# Mutations in a nanobody designed against PTS lactose/cellobiose transporter subunit IIA

Target, PTS lactose/cellobiose transporter subunit IIA from an unclassified Faecalibacterium: MTEEMESILCELISAAGAARSSYIGAIQAAKTGQGDPAALMAEGDKYFEQAHDFHHDLLTKEGEGESQPVTLFAVHVEDQMMCAETFRILAQEFIDLYQSRDKK

Starting nanobody and first template, numbered sequentially: QVQLVETGGGLVQAGGSLRLSCATSGFIEDVLMSGWYRQAPGKERELVASITFSGVTKYADSVKGRFTISRDNAKNTISLEMNSLKPDDTAVYYCNIIDWWGNGLDNWGQGTQVTVSS

All structures and binding outcomes here are computed predictions, not experimental measurements.

Trial 1. V56H+G102H replaces the binder's V56 in CDR2, which rests against target E3, and G102 in CDR3, which skims target I13, S14, G17 and A18. The pair is predicted to impair binding. H56 hydrogen-bonds to E3, but H102 finds no lasting partner, and the binder shifts, losing contacts at target S14 and R20 while gaining others. Histidine may be too bulky at 102.

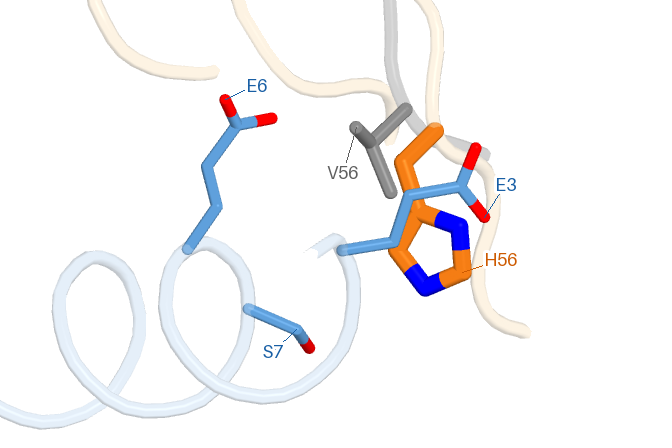
V56H near target E3, E6 and S7, with the old side chain gray, the new one orange and target residues blue. The close-ups each come from a single predicted structure, whose polar contacts are dashed; the text goes by what most predictions agree on, which may be fewer bonds.

Trial 2. W100D+G102F changes that glycine along with W100, which lies against target F73 and H76 and bonds to H76 through its backbone. Predicted affinity turns out far lower, with no reliable docked arrangement. Aspartate is probably a poor substitute for a large ring on this aromatic patch, and phenylalanine may crowd position 102.

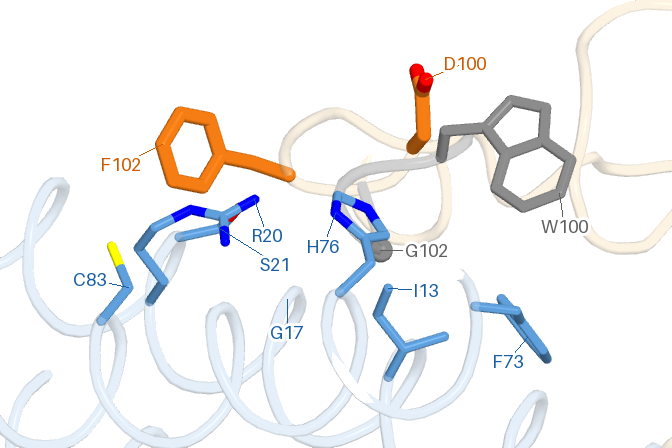
W100D+G102F overlaid on the template's pose, near target I13, G17, R20, F73 and H76.

Trial 3. T52S+V56T alters two CDR2 residues: T52 hydrogen-bonds to target E6 and touches C10, while V56 meets E3. The variant's modelled grip is looser than before. Both new hydroxyls bond to E6, but S52 no longer reaches C10, suggesting that extra polar bonds do not repay the lost packing.

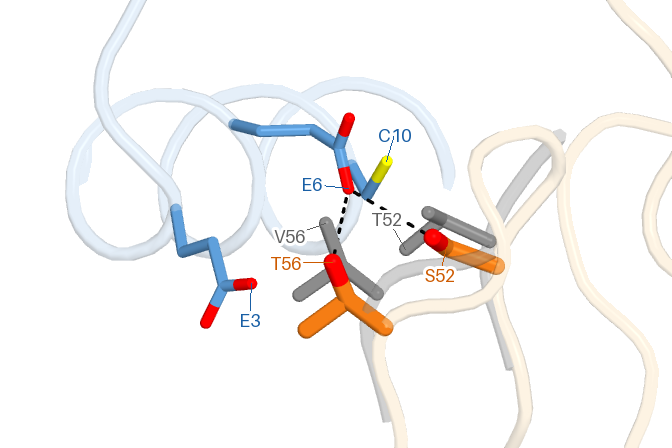
T52S+V56T near target E3, E6 and C10.

Trial 4. L32V+F53Y changes L32 in CDR1, which touches target I13 and F73, and F53 in CDR2, which covers E6, C10 and F73. The computed verdict on binding: improved, and this variant becomes the template. V32 keeps only F73, Y53 retains the ring's contacts, and binder S54 gains a backbone bond to E6. The loops may sit better, though neither mutation can be credited alone.

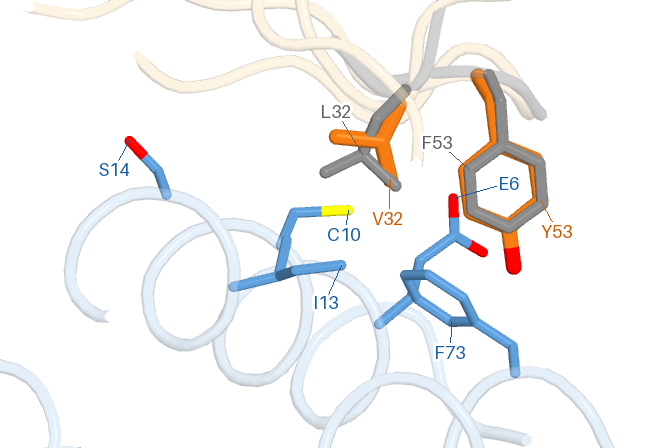
L32V+F53Y near target E6, C10, I13 and F73.

Trial 5. V32P+G102Y replaces the valine against target F73 and the glycine beside the helix bearing G17. The pair is predicted to impair binding severely, and no dependable complex emerges. Proline could distort CDR1, and tyrosine could be too large for the space at 102.

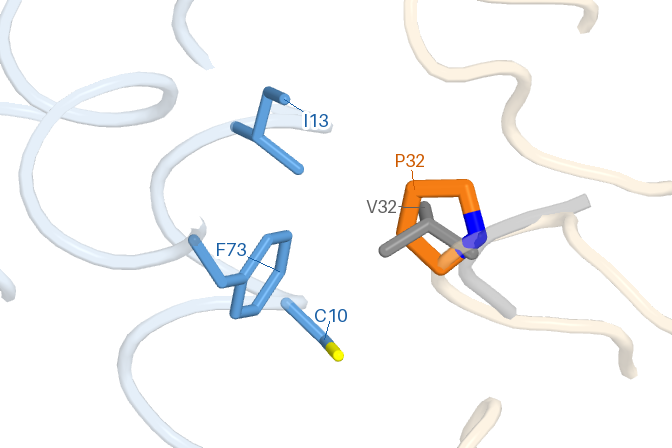
V32P overlaid on the template's pose, near target C10, I13 and F73.

Trial 6. K58R+G102Q pairs another glycine substitution with a change to K58, which forms a salt bridge with target E11. Computed affinity is much lower. R58 keeps the bridge and Q102 reaches target I13, G17, R20 and Q80, but binder Y53 loses C10 and binder N103 loses R20. Accommodating the glutamine may displace established contacts.

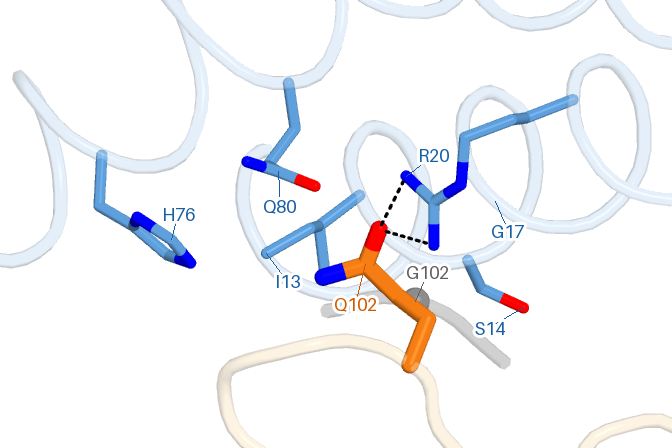
G102Q near target I13, G17, R20 and Q80.

Trial 7. V32K+N103Q changes the valine on target F73 and the CDR3 asparagine hydrogen-bonded to target R20. The predicted grip is about as tight as before, and the template stays. K32 still touches F73, presumably through its aliphatic stem. Q103 only grazes R20, while binder Y53 gains a hydrogen bond to E6 that may compensate.

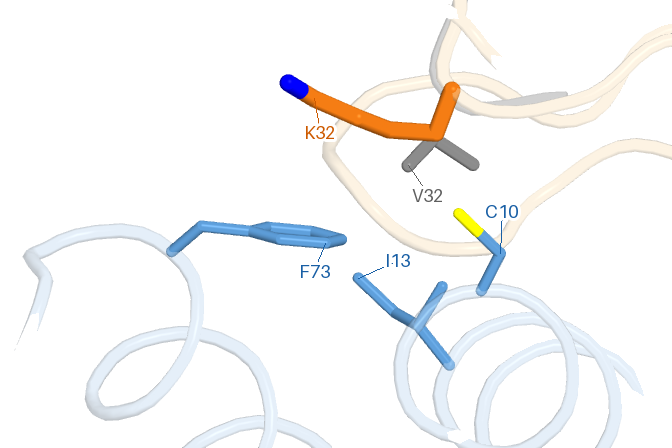
V32K near target C10, I13 and F73.

Trial 8. T52I+S54T alters two hydrogen-bonding partners of target E6, with T52 also touching C10. The modelled binding verdict: worsened. I52 lies against E6, S7 and C10 but has no hydroxyl to offer. T54 still bonds to E6, yet its backbone bond disappears, as does the contact between binder Y53 and E6. Two bulkier residues may fit poorly around this glutamate.

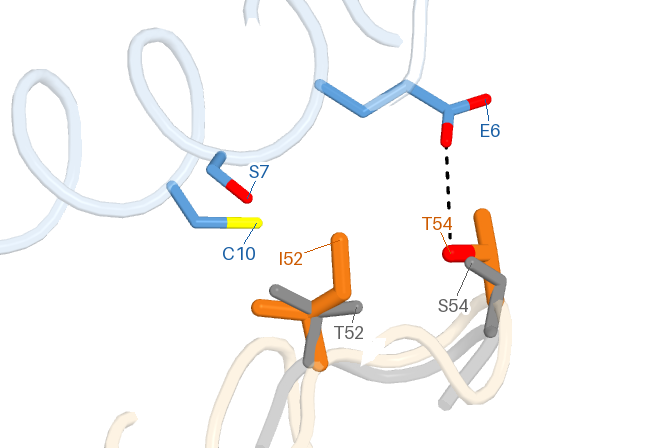
T52I+S54T near target E6, S7 and C10.

Trial 9. W101T+G102T replaces the glycine and its neighbour W101, which leans on target H76 and makes a backbone bond to R20. The model indicates greatly impaired binding. T101 preserves the backbone bond but loses H76, and T102 touches I13. Both the missing ring and the branched side chain at 102 could contribute.

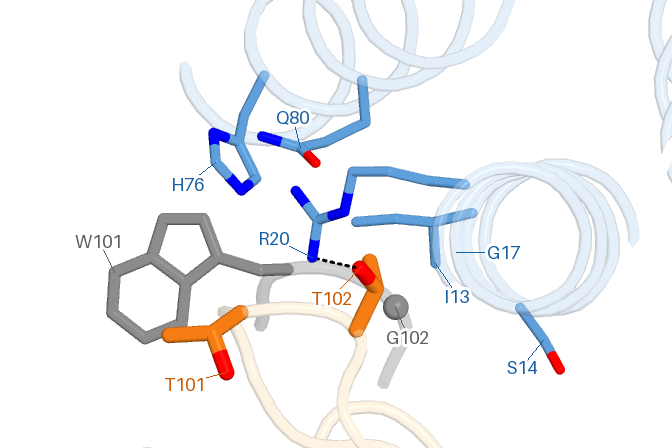
W101T+G102T near target I13, G17, R20 and H76.

Trial 10. Y53F+L105W restores phenylalanine over target E6, C10 and F73 and enlarges CDR3's L105, which touches target A18. Predicted affinity comes out lower. F53 keeps the same partners, while W105 retains A18 and adds packing and a hydrogen bond with target Y47. These contacts do not explain the decline.

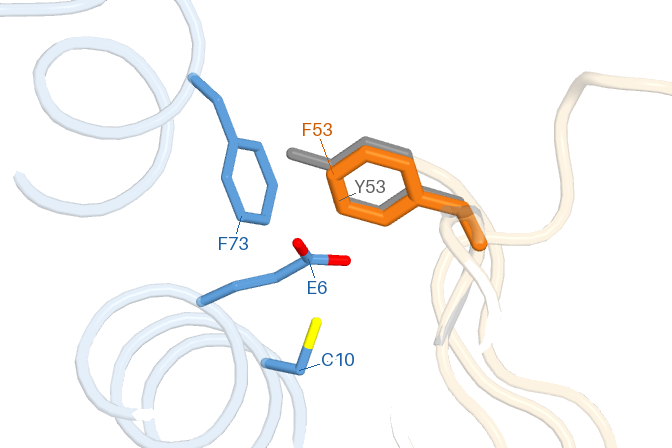
Y53F near target E6, C10 and F73.

Trial 11. T52V+G102S removes a hydroxyl bonded to target E6 and adds one at the glycine facing G17. The expected grip is far looser, with no trustworthy placement of the binder. Valine cannot hydrogen-bond through its side chain, but the recurring losses with G102 mutations suggest that even serine is unwelcome there.

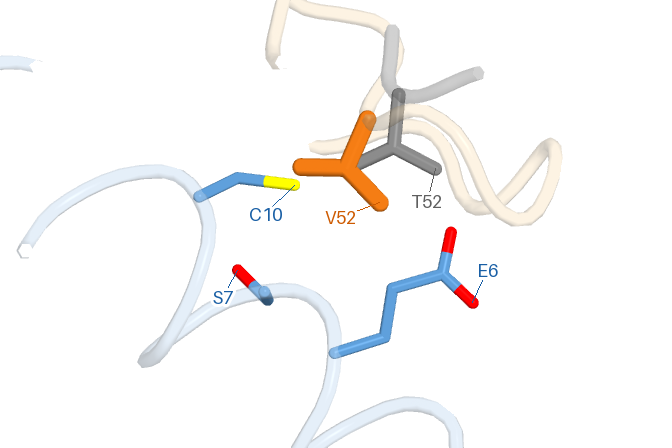
T52V overlaid on the template's pose, near target E6, S7 and C10.

Trial 12. V32F+Y53N changes two residues that share target F73, with Y53 also covering E6 and C10. The computed binding verdict: much worse. No convincing complex forms, so contacts cannot be assigned. A ring at 32 may crowd the patch or fail to replace the one removed from 53.

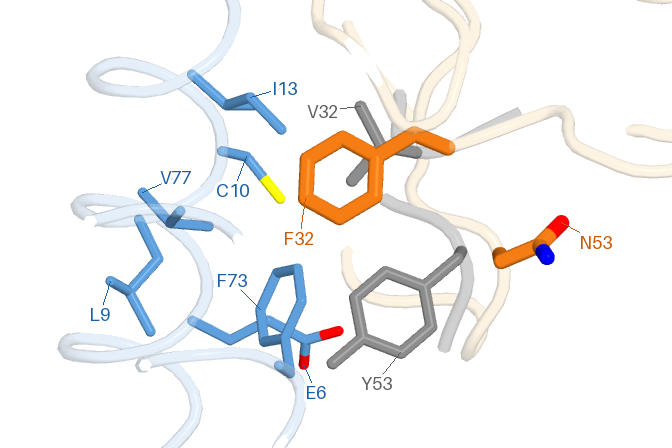
V32F+Y53N near target E6, C10, I13 and F73.

Trial 13. S54A+L105A trims the serine bonded to target E6 and the leucine on target A18. The pair is predicted to weaken binding sharply. A54 hardly reaches E6, whereas A105 still touches A18. The lost hydrogen bonds are a plausible cause, although the smaller nonpolar surface at 105 may also matter.

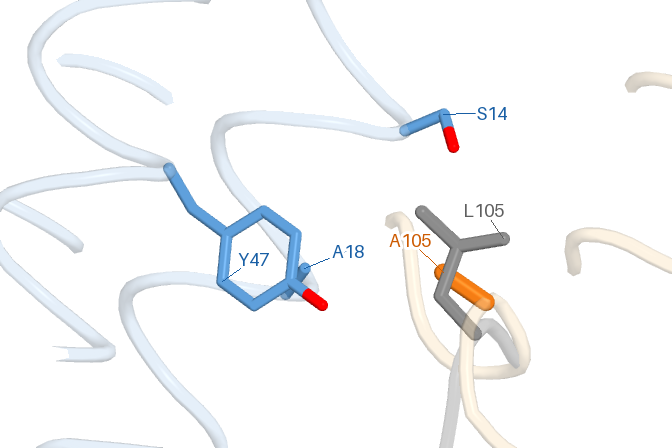
L105A near target S14, A18 and Y47.

Trial 14. S54E+G102P replaces the same E6-bonding serine and the glycine alongside target G17. Modelled affinity falls steeply, and the binder has no well-defined position. Glutamate would likely repel E6, while proline would restrict a backbone that may need glycine's freedom.

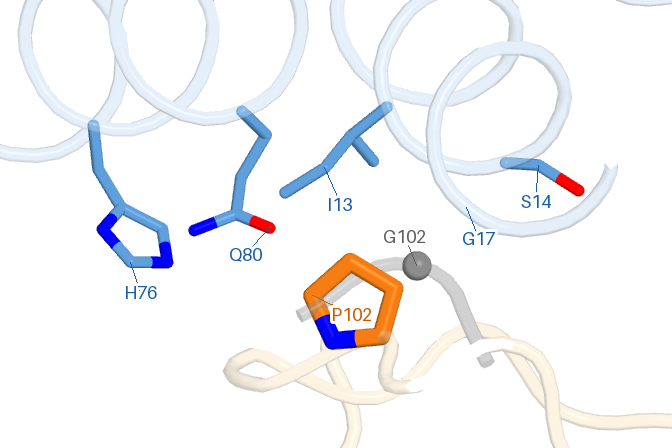
G102P near target I13, S14, G17 and H76.

Trial 15. K58Y+G102T changes the lysine paired with target E11 and again the glycine near G17. The predicted grip is much looser, without a credible binding mode. Tyrosine cannot form the salt bridge, but threonine at 102 also accompanies a large loss in trial 9 and may be enough alone.

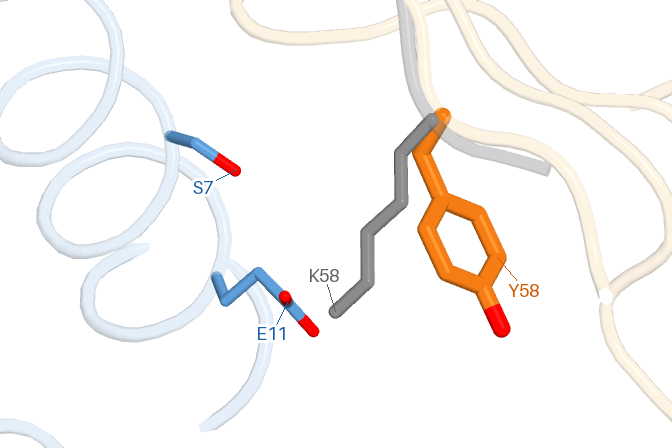
K58Y overlaid on the template's pose, near target S7 and E11.

Trial 16. T52I+Y53R replaces neighbours that both contact target E6 and C10, with Y53 also reaching F73. The computed binding verdict: steady, leaving the template in place. I52 touches E6, S7 and C10, R53 makes no persistent contact, and binder K58 gains a bond to S7. Isoleucine's packing may offset the losses, so neither the hydroxyl at 52 nor the ring at 53 appears indispensable.

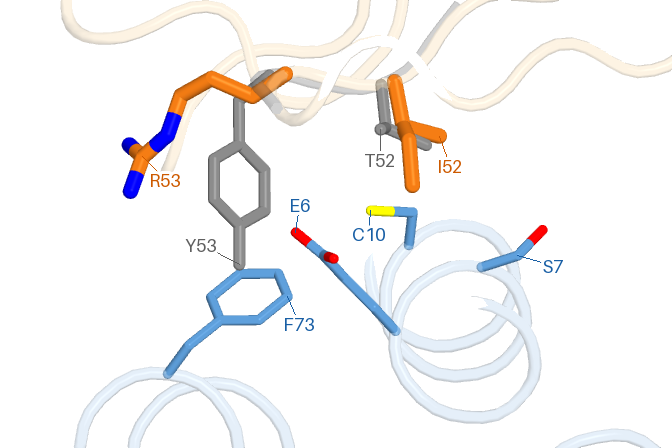
T52I+Y53R near target E6, S7, C10 and F73.

Trial 17. N103E+D106N alters CDR3 at N103, bonded to target R20, and D106, which just brushes target S21. The pair is predicted to improve binding and becomes the template. E103 forms a salt bridge with R20 and a hydrogen bond to S21. N106 nestles against A18 and S21 and bonds to S22 and E43, while binder L105 gains S14 and Y47. Removing the charge at 106 plausibly lets the loop approach acidic E43.

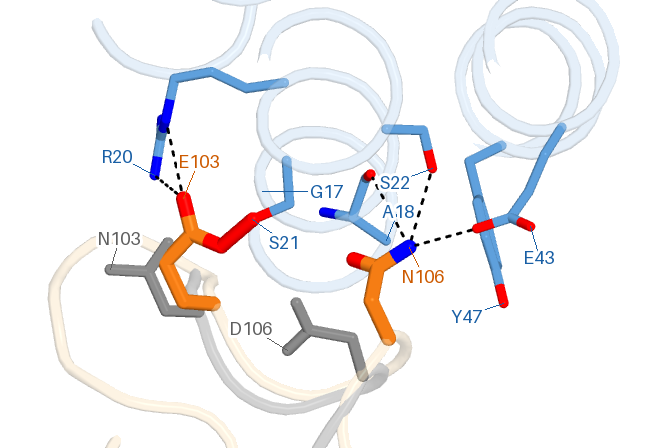
N103E+D106N near target A18, R20, S21, S22 and E43.

Trial 18. V32L+E103Q changes the valine now touching target C10 and F73 and the glutamate bonded to R20 and S21. Predicted affinity is essentially unchanged, so the template stays. L32 keeps both partners and Q103 hydrogen-bonds to R20 and S21, although binder W101 loses H76. The charge at 103 thus seems optional, pointing to D106N as a likely contributor in trial 17.

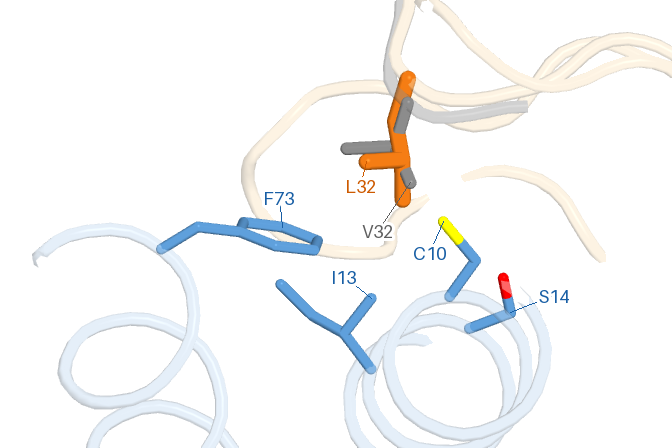
V32L near target C10, I13, S14 and F73.

The best design is that of trial 17, carrying L32V+F53Y+N103E+D106N. It is predicted to bind better than the starting nanobody, with moderate confidence in the modelled interface.

Final sequence: QVQLVETGGGLVQAGGSLRLSCATSGFIEDVVMSGWYRQAPGKERELVASITYSGVTKYADSVKGRFTISRDNAKNTISLEMNSLKPDDTAVYYCNIIDWWGEGLNNWGQGTQVTVSS

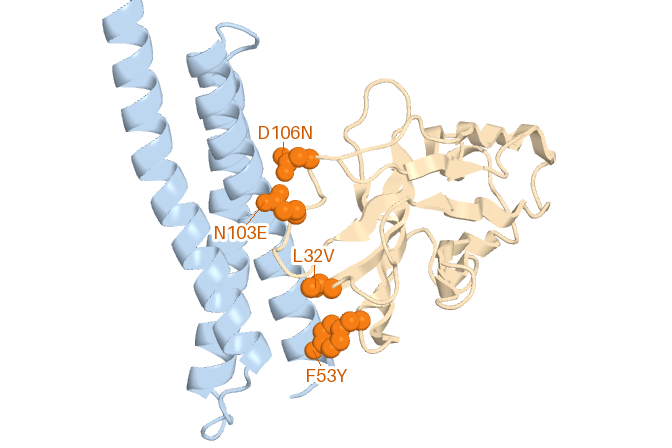
The final complex, with the target pale blue, the binder pale orange and side chains that differ from the start as orange spheres.

The predictions favor a binder that covers the target's C10, F73 and H76 with nonpolar surface and supplies polar partners to the charged residues nearby. In CDR1 and CDR2, this means valine or leucine at 32, M33 against target C10, tyrosine at 53, S54 and T52 bonding to target E6, V56 on target E3 and K58 opposite target E11. Positions 32, 52 and 53 allow some variation.

In CDR3, the predictions favor tryptophans at 100 and 101, glycine at 102, glutamate or glutamine at 103 facing target R20 and S21, leucine at 105 over target A18 and Y47, and neutral asparagine at 106 beside target S22 and E43. They argue most consistently against replacing G102, and also against changing S54, resizing L105 or placing acids beside target E6 or E43. Because every trial pairs two mutations, these preferences for individual positions remain inferences.